# Fitting a minibinder to a sulfur carrier protein

The surface this binder covers, on a sulfur carrier protein from Actinomycetes, is a largely nonpolar stretch of β-strands bordered by loops, with a glutamate and an arginine at its edges. The binder has 75 residues and meets this surface with its second and third helices. Every structure and every effect on binding described here is computed, and none is measured.

Target sequence: MIEIDVNGSALRLPEGAAVSTVVSALTGRAVTPEGTAEDGAPLGVAVAVDAVLVPRARWGSHRLGPGARVEVLTAAQGG

Starting binder: DPEIRALQNEFAEKYNLLLKVSKEKGTYGKGKRAAEKANKEMKKHFNQAERAGDKERALRTLELFIAILEDYIAN

Structure prediction before any mutation:
């Protein structure tokens, strides 16, 4: 298990977890390695790791190390 | 600040492109709503960064919301 910081909160993940794992955990939706919901809908989410934007296409391959600082911003519908 | 201005211009370009693409696809109402929500959230986070004096966070906010707009444009 590794521990990372997501939006200022600790999150524990299996070793070798990718950015797509974090997005799935935060949104509660299954996220493909290509960064889409399984139903094909855009998630309205963008991610930075250690202050560097990670493009959606790389969420499945961008692996996280212990202590990574992850920011997840959403324009998804509220309310 | 020229770095912020450049990203603000890019955000505006992607905003307008989303509207244009949505109109061409027949989904203009949906695209317009998505663009407006992205702009509102971007401004909220951007203003927070500016009030904190955190230029790097302000730049990153713009980059992240540009990526969200690109996502909507592609889908």
């Amino acid at each position: 298990m590794i521990e990372i910081d997501v939006n200022g909160s600790a999150l524990r993940l299996p070793e070798g977890a990718a950015v797509s794992t974090v997005v799935s955990a935060l949104t509660g939706r299954a996220v493909t390695p290509e960064g889409t919901a399984e139903d094909g809908a855009p998630l309205g989410v963008a991610v930075a790791v250690d202050a560097v934007l990670v493009p959606r296409a790389r969420w499945g391959s961008h692996r996280l190390g212990p202590g990574a600082r992850v920011e997840v911003l959403t324009a998804a519908q509220g309310g | 600040d020229p770095e912020i201005r450049a990203l603000q211009n890019e955000f505006a370009e992607k905003y307008n492109l989303l509207l244009k693409v949505s109109k061409e696809k027949g989904t203009y109402g949906k695209g317009k709503r998505a663009a407006e929500k992205a702009n509102k959230e971007m401004k909220k986070h951007f203003n927070q960064a500016e009030r904190a004096g955190d230029k790097e966070r302000a730049l990153r906010t713009l980059e992240l919301f540009i990526a969200i707009l690109e996502d909507y444009i592609a889908n």

Each round makes two swaps in the working design, the best-ranked binder up to that point.

## Helix 3 and the edges of the site

Round 1. Binder Arg60 lies against target Ala48 and Ala51 and forms a salt bridge with target Glu71, while binder Tyr72 rests on target Pro42 and Gly44. What does Arg60→Phe/Tyr72→Arg do?

Prediction: A large loss, with no reliable bound arrangement. Removing a charge pair and putting a charge where a ring sat could each be responsible.

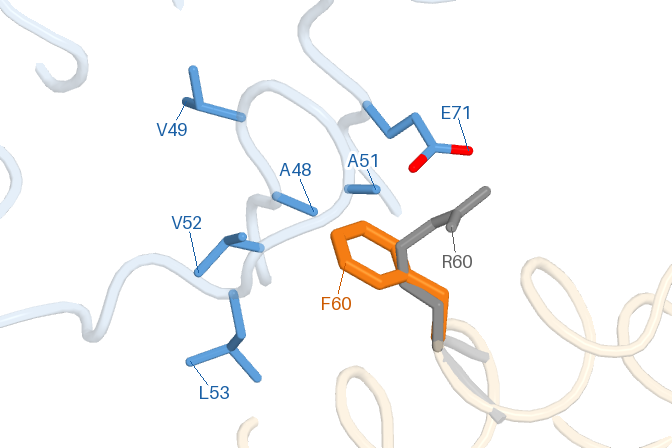
Arg60→Phe overlaid on the earlier pose near target Ala48, Ala51 and Glu71, with the old side chain gray, the new one orange and target residues blue. Dashes in these pictures mark polar contacts in a single prediction; only those that persist from model to model count as bonds in the text.

Round 2. Binder Lys37 touches target Ala75 and Gln77, and binder Asp71 pairs with target Arg56. How does Lys37→Ser/Asp71→Glu fare?

Prediction: A gain, and this becomes the working design. Ser37 hydrogen-bonds to the backbone of target Ala75, which binder Tyr72 now also touches. Binder Glu71 keeps the salt bridge, reaches target Pro42 and hydrogen-bonds to the backbone of target Leu43 and Gly44. Its extra carbon probably brings the carboxylate within reach of that loop, though either swap may supply the gain.

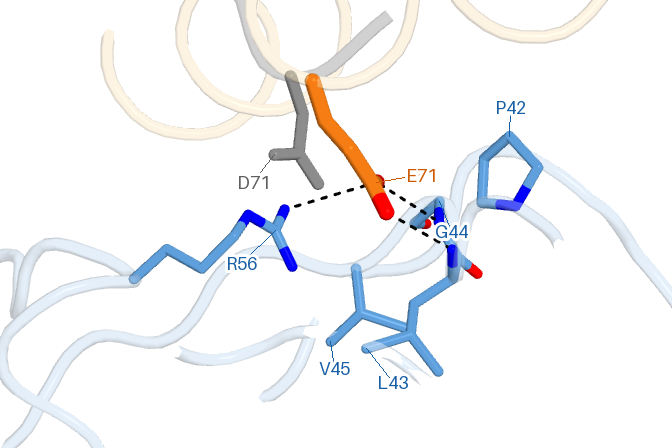
Asp71→Glu beside target Pro42, Leu43, Gly44 and Arg56.

Round 3. Binder Phe65 covers target Leu73 and Ala75, and binder Tyr72 meets target Pro42, Gly44 and Ala75. What follows from Phe65→Tyr/Tyr72→Asp?

Prediction: Modelled affinity decreases sharply, and the binder's placement becomes uncertain. A hydroxyl or carboxylate is costly to bury without a partner, which may be the trouble here.

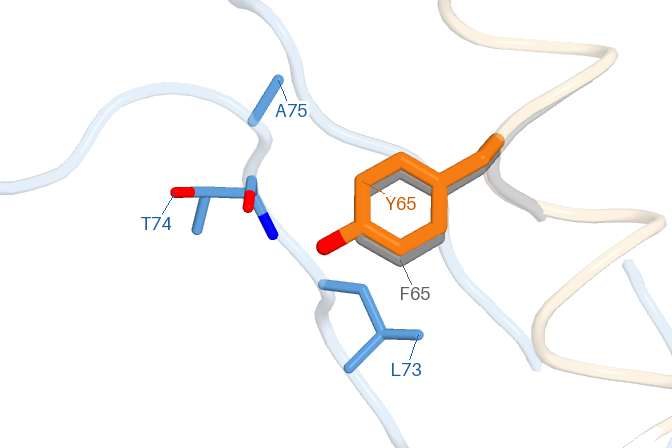
Phe65→Tyr overlaid on the earlier pose, with target Leu73, Thr74 and Ala75.

Round 4. Binder Ala38 only grazes target Ala75, while binder Arg60 holds its salt bridge. What happens with Ala38→Phe/Arg60→Tyr?

Prediction: A large loss, leaving no trustworthy complex to inspect. Phenylalanine may crowd the target's loop, and tyrosine cannot replace a positive charge.

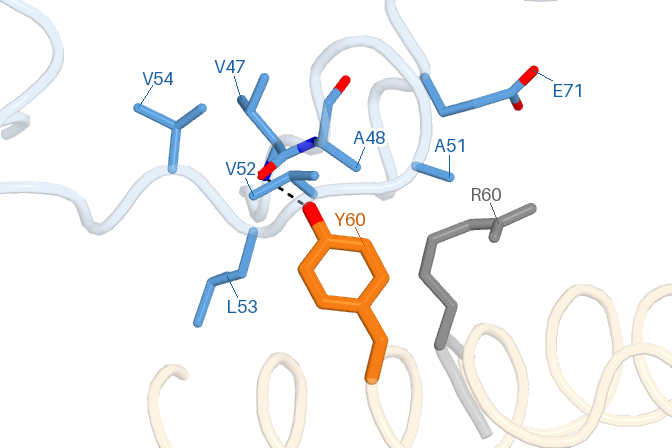
Arg60→Tyr among target Ala48, Ala51, Leu53 and Glu71.

## The strand face and the loop beside it

Round 5. Binder Leu64 sits on target Ala46, Val47, Ala48, Leu53 and Leu73, and binder Phe65 on target Leu73 and Ala75. What comes of Leu64→Ile/Phe65→Trp?

Prediction: Computed affinity decreases greatly, and no convincing docking remains. Both side chains stay hydrophobic, so shape is the likelier problem: isoleucine branches nearer the backbone, and tryptophan is bulkier.

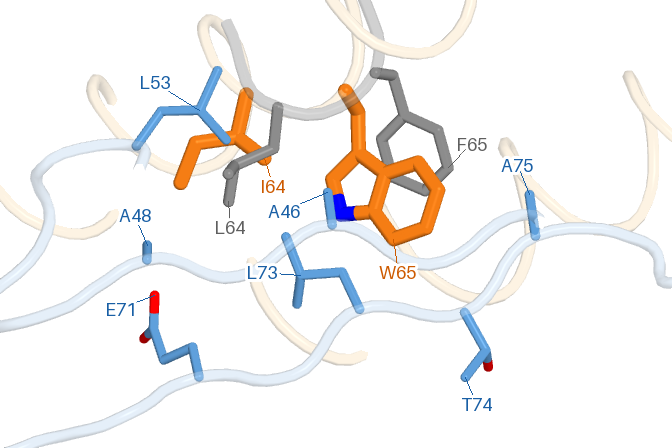
Leu64→Ile/Phe65→Trp with target Ala46, Ala48, Leu53, Leu73 and Ala75.

Round 6. Binder Ile68 contacts target Gly44, Val45, Ala46, Thr74 and Ala75, and binder Arg60 pairs with target Glu71. Where does Arg60→His/Ile68→Val land?

Prediction: A large loss, without a dependable pose. Histidine is shorter than arginine and mostly neutral, and valine may leave a gap over the small target residues.

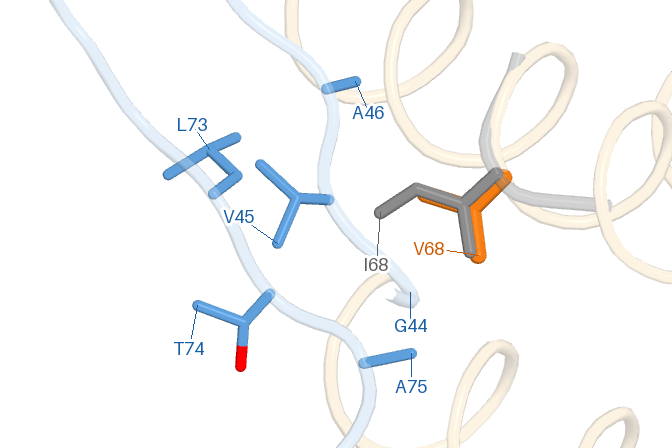
Ile68→Val overlaid on the earlier pose, with target Gly44, Val45, Ala46 and Ala75.

Round 7. On binder helix 2, Ser37 bonds to the backbone of target Ala75 and His45 leans on target Leu73. What about Ser37→Ile/His45→Met?

Prediction: Expected affinity decreases steeply, and the binder cannot be placed with confidence. Isoleucine lacks serine's hydroxyl and adds bulk that may not fit, but methionine's part cannot be separated out.

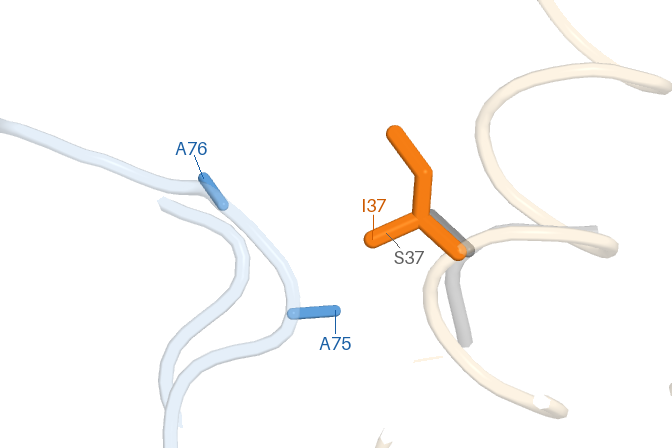
Ser37→Ile next to target Ala75 and Ala76.

Round 8. Binder Glu41 and Ile68 both touch target Ala75, the latter also covering target Gly44 through Ala46. How does Glu41→Ile/Ile68→Val compare?

Prediction: A large loss, with the bound geometry unresolved. Two poor variants now share Val68, which suggests that isoleucine's extra carbon matters, although neither tests it alone.

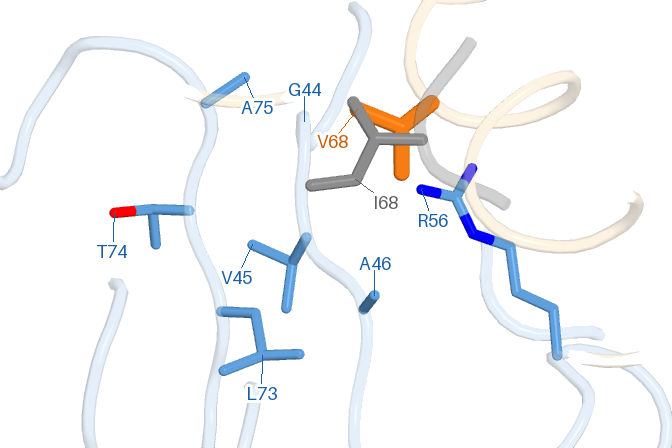
Ile68→Val amid target Gly44, Val45, Ala46, Thr74 and Ala75.

Round 9. Binder Thr61 has no consistent target contact, while binder Leu64 spans target Ala46 through Ala48, Leu53 and Leu73. What does Thr61→Val/Leu64→Met bring?

Prediction: Modelled affinity increases, and both swaps are carried forward. Met64 keeps leucine's partners, Val61 brushes target Leu73, and binder Arg57 gains a salt bridge to target Glu71. Flexible, unbranched methionine may settle better onto the strands, but the valine and the new charge pair could also contribute.

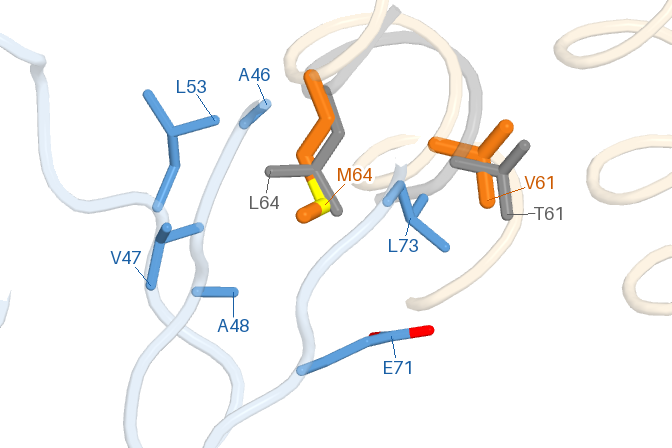
Thr61→Val/Leu64→Met with target Ala46, Val47, Ala48, Leu53 and Leu73.

Round 10. Binder Met64 now occupies that patch, with binder Ile68 over target Gly44 through Ala46 and Ala75. What is the effect of Met64→Arg/Ile68→Leu?

Prediction: A large loss, and no credible pose emerges. Arginine would probably bury a charge against nonpolar side chains, and leucine may fill isoleucine's space poorly.

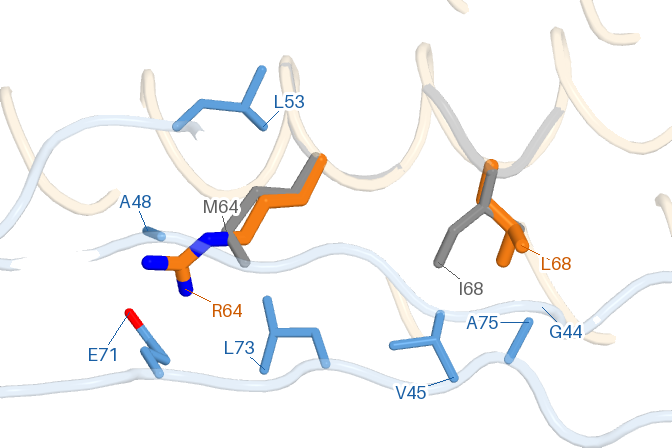
Met64→Arg/Ile68→Leu overlaid on the earlier pose, with target Gly44, Val45, Ala48, Leu53 and Leu73.

## The loops and the polar rim

Round 11. Binder Glu41 rests against target Ala75, and binder Arg57 pairs with target Glu71. Which way does Glu41→Val/Arg57→Ile move the design?

Prediction: Computed affinity decreases. Val41 still touches target Ala75, but Ile57 has no lasting contact. The missing salt bridge is a plausible cause, as is the low helix preference of both β-branched replacements.

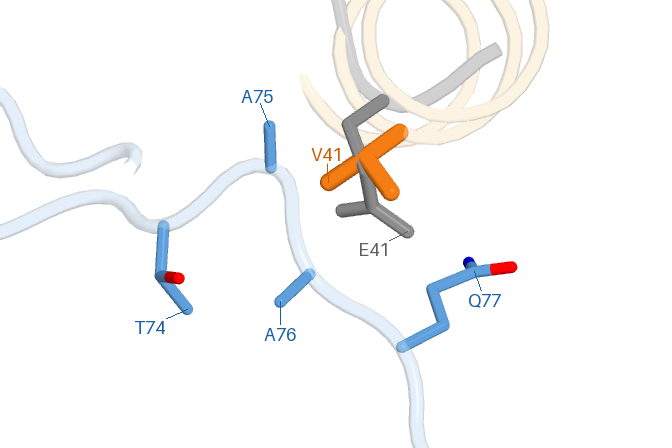
Glu41→Val alongside target Thr74, Ala75, Ala76 and Gln77.

Round 12. In the working design, Ser37 now bonds to the backbone of target Ala76, and Tyr72 lies on target Pro42, Gly44 and Ala75. What results from Ser37→Gly/Tyr72→Phe?

Prediction: Essentially no change, so the working design stays. Phe72 keeps the same partners, while Gly37 only skims target Ala75. The ring seems to matter more than its hydroxyl, and smallness at position 37 may count for more than the hydrogen bond.

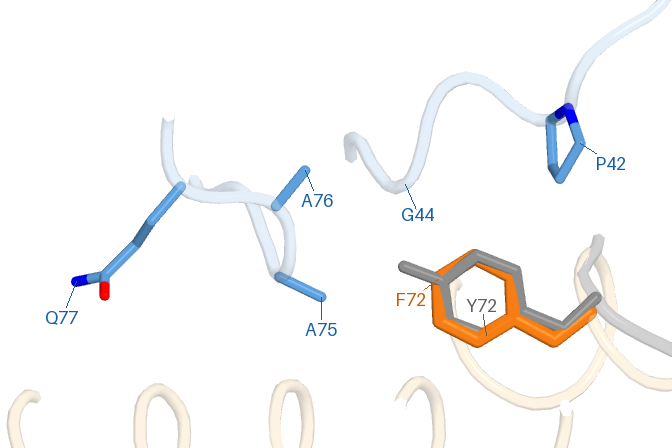
Tyr72→Phe near target Pro42, Gly44 and Ala75.

Round 13. Binder Phe46 makes no persistent target contact, and binder Glu63 just reaches target Leu53. What does Phe46→Leu/Glu63→Leu do?

Prediction: Expected affinity holds about level, and neither swap is kept. Leu46 remains unengaged and Leu63 still only grazes target Leu53, so both positions appear peripheral.

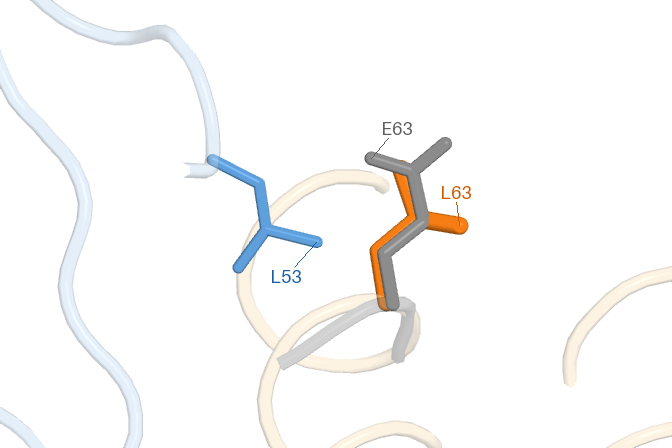
Glu63→Leu beside target Leu53.

Round 14. Binder Glu71 engages target Arg56 and the Pro42 to Gly44 loop, while binder Tyr72 spans that loop and target Ala75. How does Glu71→Ser/Tyr72→Ser turn out?

Prediction: A loss. Ser71 hydrogen-bonds to target Arg56 and the Leu43 backbone, and Ser72 to target Gln77. Binder Ala34 also meets that glutamine, while binder Glu41 leaves target Ala75. These new contacts apparently cannot repay the lost salt bridge and packing.

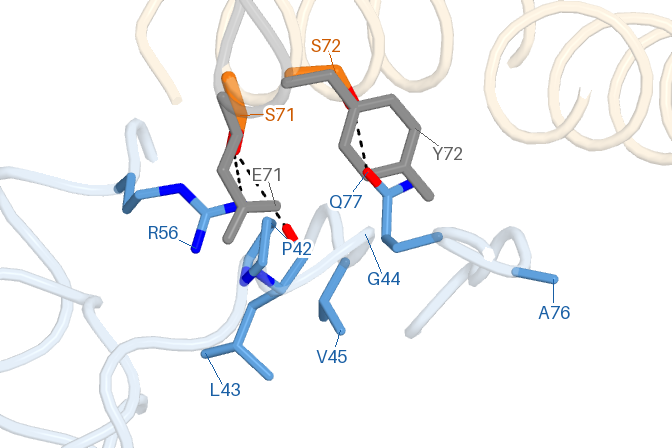
Glu71→Ser/Tyr72→Ser with target Pro42, Leu43, Gly44, Arg56 and Gln77.

Round 15. Binder Arg60 meets target Ala48, Ala51 and Glu71, and binder Tyr72 still covers target Pro42, Gly44 and Ala75. What happens under Arg60→Asp/Tyr72→Gln?

Prediction: Modelled affinity decreases drastically, with no well-defined complex. Aspartate probably repels the target's glutamate, and glutamine offers no ring to the loops.

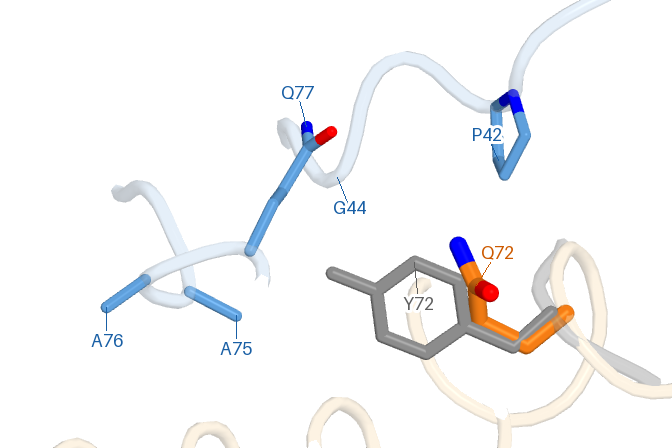
Tyr72→Gln overlaid on the earlier pose, with target Pro42, Gly44 and Ala75.

Round 16. Binder Lys25, on helix 1, has no regular target contact, and binder Glu41 touches target Ala75. What comes of Lys25→Arg/Glu41→Gln?

Prediction: A gain, and both swaps enter the working design. Gln41 touches the same alanine and Arg25 stays off the interface, so the contacts do not explain the improvement.

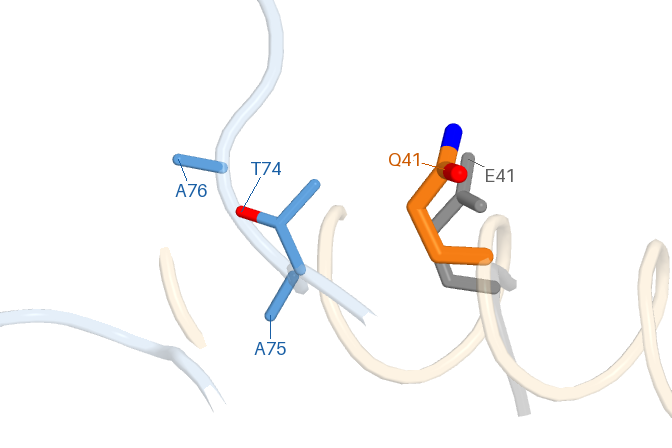
Glu41→Gln next to target Thr74, Ala75 and Ala76.

Round 17. Binder Ala38 lightly touches target Ala75, and the binder's terminal Asn75 rests on target Pro42. How does Ala38→Glu/Asn75→Leu fare?

Prediction: A large loss. Leu75 keeps the proline contact, but Glu38 now presses on target Ala75, which binder Phe65, Ile68 and Tyr72 all lose. The larger residue at 38 may displace that alanine from its hydrophobic partners, consistent with the earlier Phe38 variant.

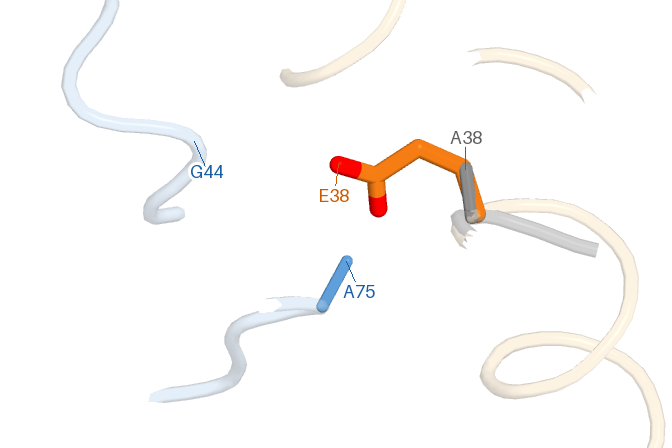
Ala38→Glu with target Gly44 and Ala75.

## The interface as a whole

The best design combines the swaps of rounds 2, 9 and 16, for a large predicted gain over the start.

Its sequence: DPEIRALQNEFAEKYNLLLKVSKERGTYGKGKRAAESANKQMKKHFNQAERAGDKERALRVLEMFIAILEEYIAN

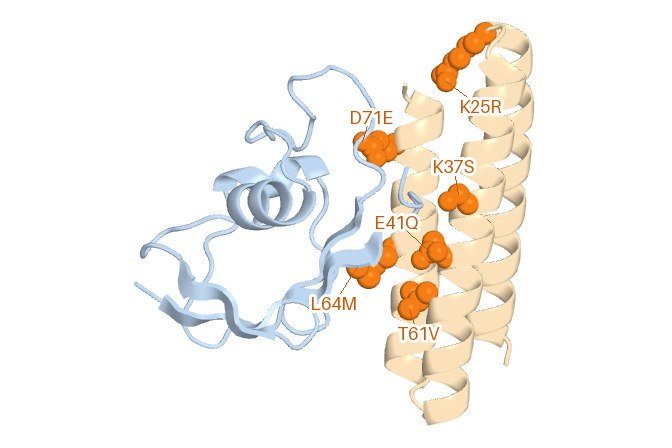
The final complex, with the target pale blue, the binder pale orange and side chains that differ from the start as orange spheres.

Because every swap comes in a pair, preferences at single positions are inferences. At the centre, the predictions favor closely fitted hydrophobic side chains: binder Met64, Phe65 and Ile68 over the target's strands, with binder His45 alongside on target Leu73. Variants that add charge here, or reshape position 65 or 68, all show large predicted losses.

At the edges, they favor binder Arg57 and Arg60 facing the target's Glu71, and the binder's own Glu71 reaching the backbone of target Leu43 and Gly44. That glutamate still touches target Arg56 in the final model, though without a salt bridge. Binder position 72 does best with an aromatic ring, tyrosine or phenylalanine.

Beside target Ala75, the predictions favor small binder residues at 37 and 38, with glutamine suiting 41. They argue against bulk at 37 or 38, β-branching at 41, and giving up either arginine or the ring at 72.